Designing a nanobody against a Bacillota recombinase

Target sequence: MFYKAFVEAYNAVVEKNEHFRTKWKEELESDDVLIKVTAKRFIGIFKDATIIEEFDVVLFFKVVEKIIALNEGFLIVSLLDGTEIEIE

Starting nanobody (VHH) sequence: EVQLVESGGGLVEAGGSLRLSCVASGLTFSSYSMAWFRQVPGQEREFVSHIDQFDGTTYYADSVKGRFTISRDNAKNAMYLQMNELKPDDTAVYYCAATSADLHHIGKPVLYSFWGQGTQVTVSS

The predicted pose of the binder on its target:
Amino acid sequence: MFYKAFVEAYNAVVEKNEHFRTKWKEELESDDVLIKVTAKRFIGIFKDATIIEEFDVVLFFKVVEKIIALNEGFLIVSLLDGTEIEIE
Amino acid sequence: EVQLVESGGGLVEAGGSLRLSCVASGLTFSSYSMAWFRQVPGQEREFVSHIDQFDGTTYYADSVKGRFTISRDNAKNAMYLQMNELKPDDTAVYYCAATSADLHHIGKPVLYSFWGQGTQVTVSS
């Protein structure tokens, strides 16, 4: 179910917050307006974020681009900033 | 356009060493995990090594542990594979692969988004 996939992907970003904050801060210097705006939005969303336990539909539409089902049963959550997370 | 270009393959005698390079373009290199796979004709691609995008943690297939060393240089958009104590069984085409995904199953080719065209390594006895 994609609800669990989102919760897992969101929490993976929260747990690696220093890496992603650094990525988004670098993207603030991009010549691409969409990249800059998305980076600023993601910095704001994840600034004080904590682990979630339940699906949040508003948060889902703020961050998720798509969920990709690959061969052999693997799942990838793709976020609007280009971040990708494999789901266990 | 993303491109991964391998180099450094060749013919070497058993016990010898080679250093493979993979240079990437068209992507933000520091945001990608990188891997080496190898393939013998008629067989599936086999995982060799992986270096992650987060802290540079390295992983190796059991068959190459202690002999091969993966490394990366983000300033040069490059990944390397130092191959020591080469054996005839290491003969294969070696492929550079990249993914921006945070992976759990690092040895699965389907999880990598970009691939080089390969460099031949041949180890003679």

The target is a recombinase from Bacillota, possibly a single domain of it. The site combines helical residues, including K16 and H19, with strand residues F74, E84, I85 and E86. At the start, the nanobody's CDR3 loop runs along E84 to E88 and covers F74, while F54 in CDR2 rests against the helix. Numbering is sequential along each chain, not an antibody scheme. Every structure and outcome here is a computed prediction, and none is measured.

Round 1. The nanobody takes three CDR3 changes: A to H at position 101, K to Y at 108 and L to W at 111. It scores far below the starting design. A101 had touched target E84, and the other two lay against F74. No reliable complex emerges, perhaps because the new rings crowd these surfaces.

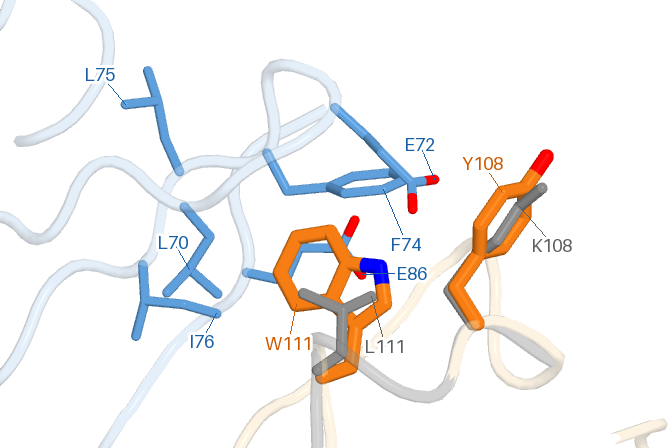
W111 and Y108 overlaid on the starting pose near target F74 and E86, with old side chains gray, new ones orange and target residues blue. Each close-up shows one of several predicted models, with close polar atoms joined by dashes; the text counts only contacts that most of the models share.

Round 2. Changing H to T at position 104, H to S at 105 and I to P at 106 scores far below the start. Both histidines had hydrogen-bonded to target E86, with H104 also reaching E88, whereas I106 had no steady contact. The variant cannot be placed with confidence, and any of the changes could be responsible.

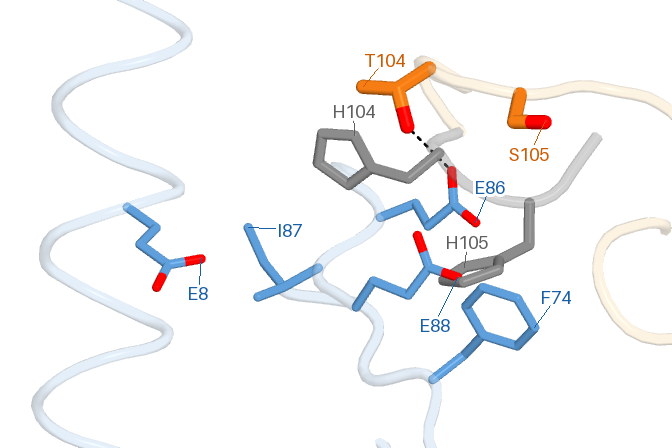
H to T at 104 and H to S at 105, near target F74, E86 and E88.

Round 3. With only H to T at position 104 and H to S at 105, the design again scores far below the start. Its placement remains uncertain, so the proline is not needed for the failure. Shortening both histidines probably weakens their hold on the target's glutamates.

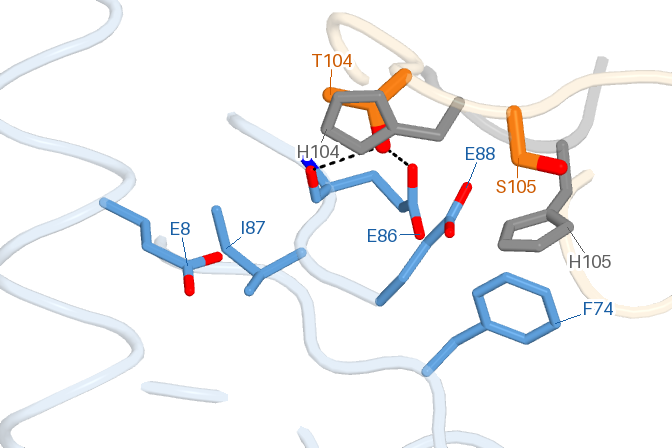
T104 and S105 replacing histidines beside target E8, E86 and E88.

Round 4. D to Y at position 102 and L to Y at 103 together score far below the start. D102 had formed a salt bridge with target K16 and backbone hydrogen bonds with E84 and E86, which L103 only grazed. No dependable pose results; adjacent tyrosines may be too bulky for this close approach.

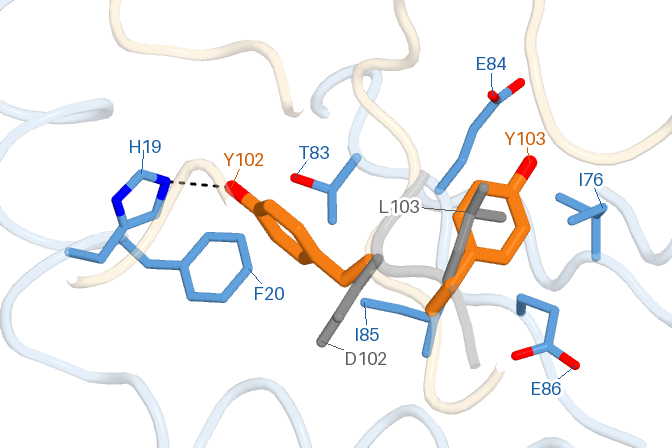
Tyrosines introduced at 102 and 103, near target F20, I85 and E86.

Round 5. Next come S to Y at position 100 and A to Q at 101, which score far below the start. S100 had hydrogen-bonded to target E84, with A101 nestled alongside. The prediction settles on no convincing complex, suggesting limited room for larger side chains.

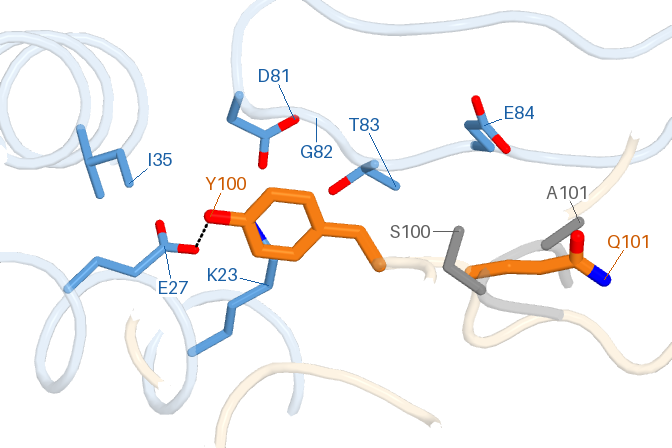
S to Y at 100 and A to Q at 101, around target T83 and E84.

Round 6. A variant with S to R at position 31 and H to S at 105 scores above the start and becomes the running best. In CDR1, where serine made no steady contact, R31 forms a salt bridge with target E27, despite the like charge of nearby K23. S105 still touches F74, keeps its hydrogen bonds to E86 and adds E88. Since serine is tolerated here, suspicion for round 3 shifts to the loss of H104.

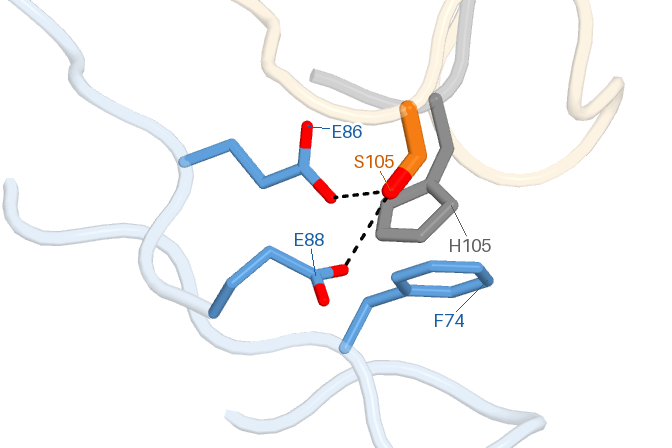
H to S at 105, with target F74, E86 and E88.

Round 7. K to P at position 108, paired with V to A at 110, scores far below the running best. Both original residues covered target F74, and the variant has no trustworthy pose. Proline may distort the loop, while alanine offers the aromatic ring less surface.

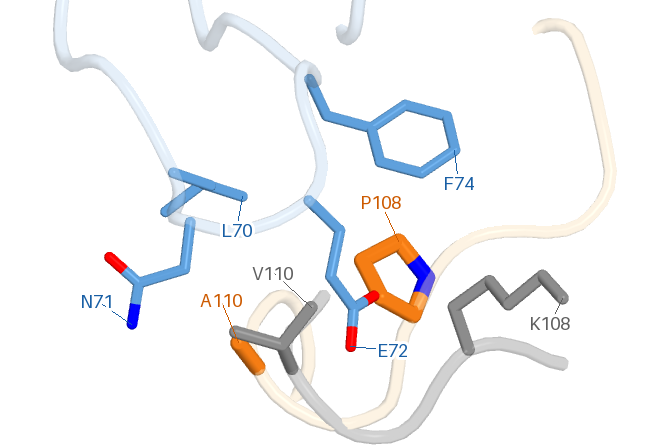
K to P at 108 and V to A at 110, near target N71 and F74.

Round 8. The changes are S to H at position 100 and D to W at 102, and the result scores below the running best. H100 preserves the hydrogen bond to target E84. W102 retains the backbone bonds but merely leans on K16, and H104 loses its packing against E88. The large ring may compensate poorly for the lost salt bridge.

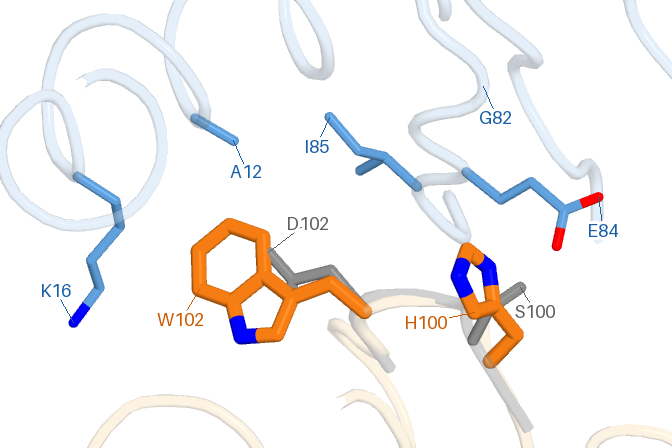
D to W at 102 and S to H at 100, beside target A12, K16 and E84.

Round 9. Leucine enters twice, as D to L at position 102 and V to L at 110. This design scores above the running best and replaces it. L102 gives up the salt bridge but keeps the backbone bonds, and fits against target A12, F20 and I85, a hydrophobic patch plausibly better suited to leucine than aspartate. L110 reaches N71 as well as F74. Elsewhere, nanobody K108 pairs with E72 and Q53 meets H19, while S100 and S105 lose side-chain hydrogen bonds to E84 and E86, respectively. The two changes share the credit.

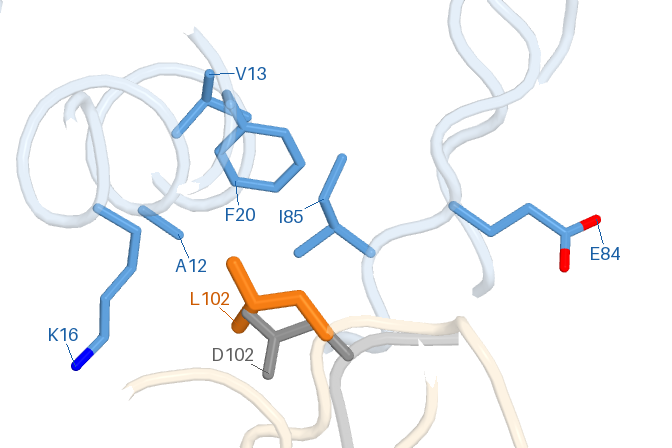
D to L at 102, among target A12, F20 and I85.

Round 10. Combining Q to G at position 53, L to D at 102 and H to T at 104 scores far below the running best. These changes remove the side chains that met target H19, the hydrophobic patch and E86. As in the earlier designs with T104, no reliable pose appears, though its effect is not isolated.

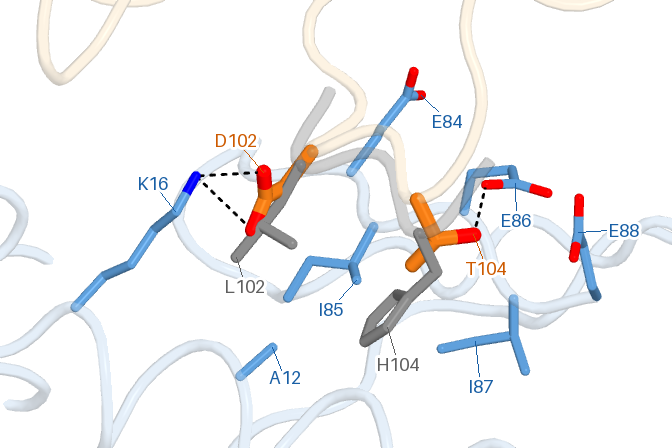
L to D at 102 and H to T at 104, near target K16, I85 and E86.

Round 11. Q to H at position 53, L to R at 102 and L to N at 110 score far below the running best. The complex becomes uncertain. Arginine would bring positive charge to the hydrophobic patch beside target K16, and asparagine would cover F74 poorly. The effect of H53 near H19 cannot be separated out.

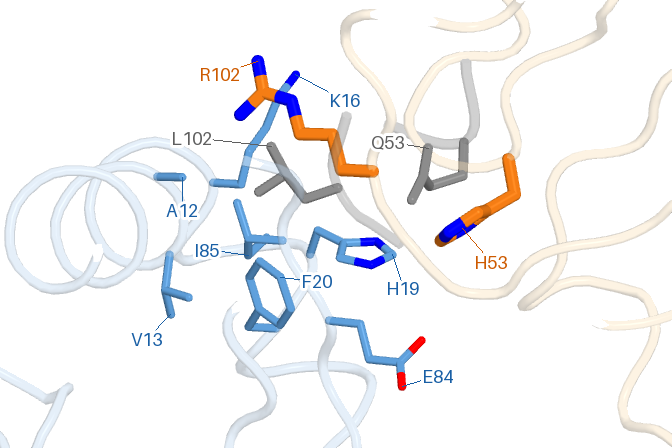
L to R at 102 and Q to H at 53, near target K16, H19 and F20.

Round 12. With K to N at position 108 and L to Y at 110, the nanobody scores below the running best. N108 loses the salt bridge to target E72 and only brushes F74, while Y110 makes no steady contact. L102 also slips off F20. New hydrogen bonds from Q53 to H19 and S105 to E86 apparently do not make up the loss.

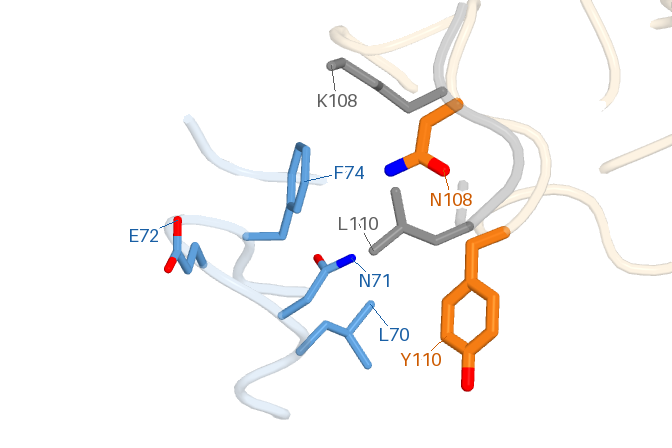
L to Y at 110 and K to N at 108, by target N71, E72 and F74.

Round 13. S to N at position 30 and L to K at 103 score far below the running best. S30 had scarcely met target H19, and L103 had rested against E86. Lysine might seem a natural partner for glutamate, yet no credible pose forms. The contacts do not explain why.

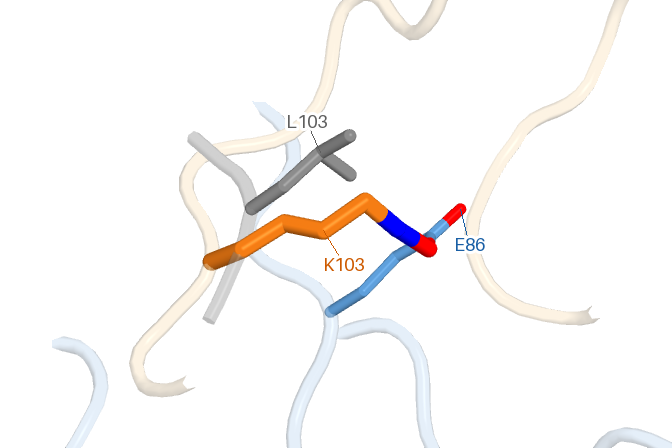
L to K at 103, next to target E86.

Round 14. Two conservative changes, F to L at position 54 and L to I at 103, score far below the running best. L54 keeps target H19 and F20 but no longer reaches K16, and I103 still touches E86. Nanobody R31, Q53 and L102 lose contact with K23, H19 and A12, respectively. Although CDR3 gains contacts elsewhere, this suggests that the phenylalanine helps seat the nanobody on the helix.

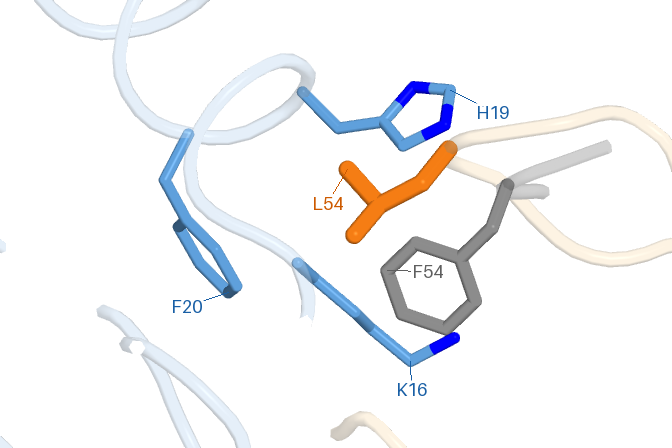
F to L at 54, against target K16, H19 and F20.

Round 15. L to I at position 102 and G to D at 107 score above the running best, and both carry forward. I102 keeps leucine's partners, and position 107 has no steady target contact before or after. H104 gains hydrogen bonds to target E8 and E88, while the bridge from K108 to E72 and the bond from S105 to E88 disappear. A subtle shift of the loop may be responsible.

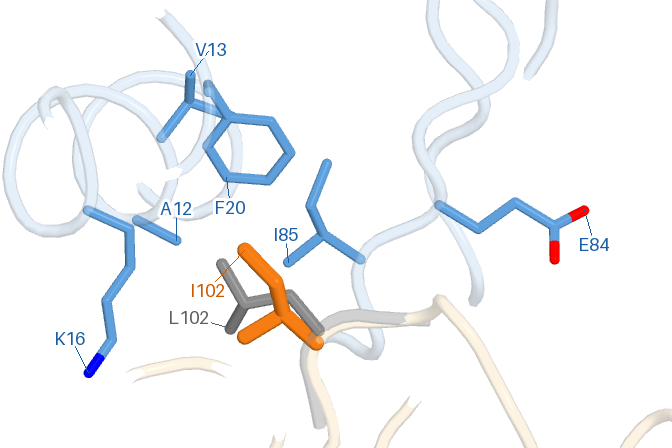
L to I at 102, amid target A12, F20 and I85.

Round 16. Changing T to I at position 28, Q to V at 53 and T to S at 57 scores above the running best, so all three are kept. V53 touches target H19 as glutamine did, I28 loses threonine's faint contact with E26, and position 57 stays clear of the target. I102 now also meets K16. These small differences do not clearly explain the gain.

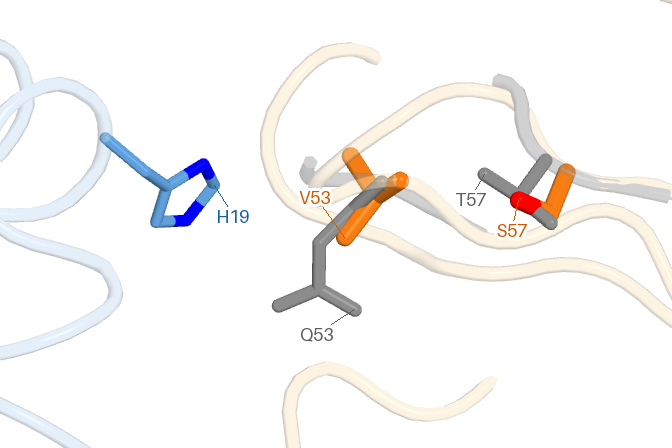
Q to V at 53 and T to S at 57, with target H19.

The round 16 design is the best overall, scoring far above the start with a confidently predicted interface. It carries I28, R31, V53, S57, I102, S105, D107 and L110.

Final nanobody sequence: EVQLVESGGGLVEAGGSLRLSCVASGLIFSRYSMAWFRQVPGQEREFVSHIDVFDGSTYYADSVKGRFTISRDNAKNAMYLQMNELKPDDTAVYYCAATSAILHSIDKPLLYSFWGQGTQVTVSS

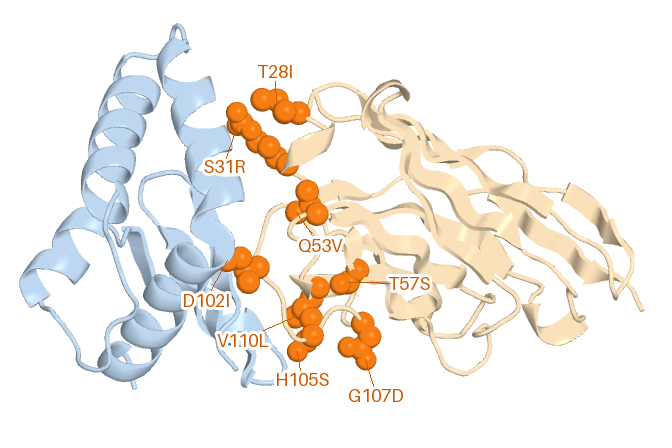
The final complex, with the target pale blue, the nanobody pale orange and side chains that differ from the start as orange spheres.

Against this target, the predictions favor a CDR3 whose backbone hydrogen-bonds to E84 and E86. Position 102 does best with isoleucine or leucine against target A12, F20 and I85, and H104 suits E86 and E88. Nanobody S105, K108, L110 and L111 cover target F74, with a medium aliphatic side chain preferred at 110. On the helical side, the predictions favor aromatic F54 against K16, H19 and F20, and R31 paired with E26 and E27.

They disfavor enlarging positions 100 and 101, aromatic or positive residues at 102, threonine at 104, and replacing F54, L103 or K108. Because every change comes in company, these preferences are inferences from combinations.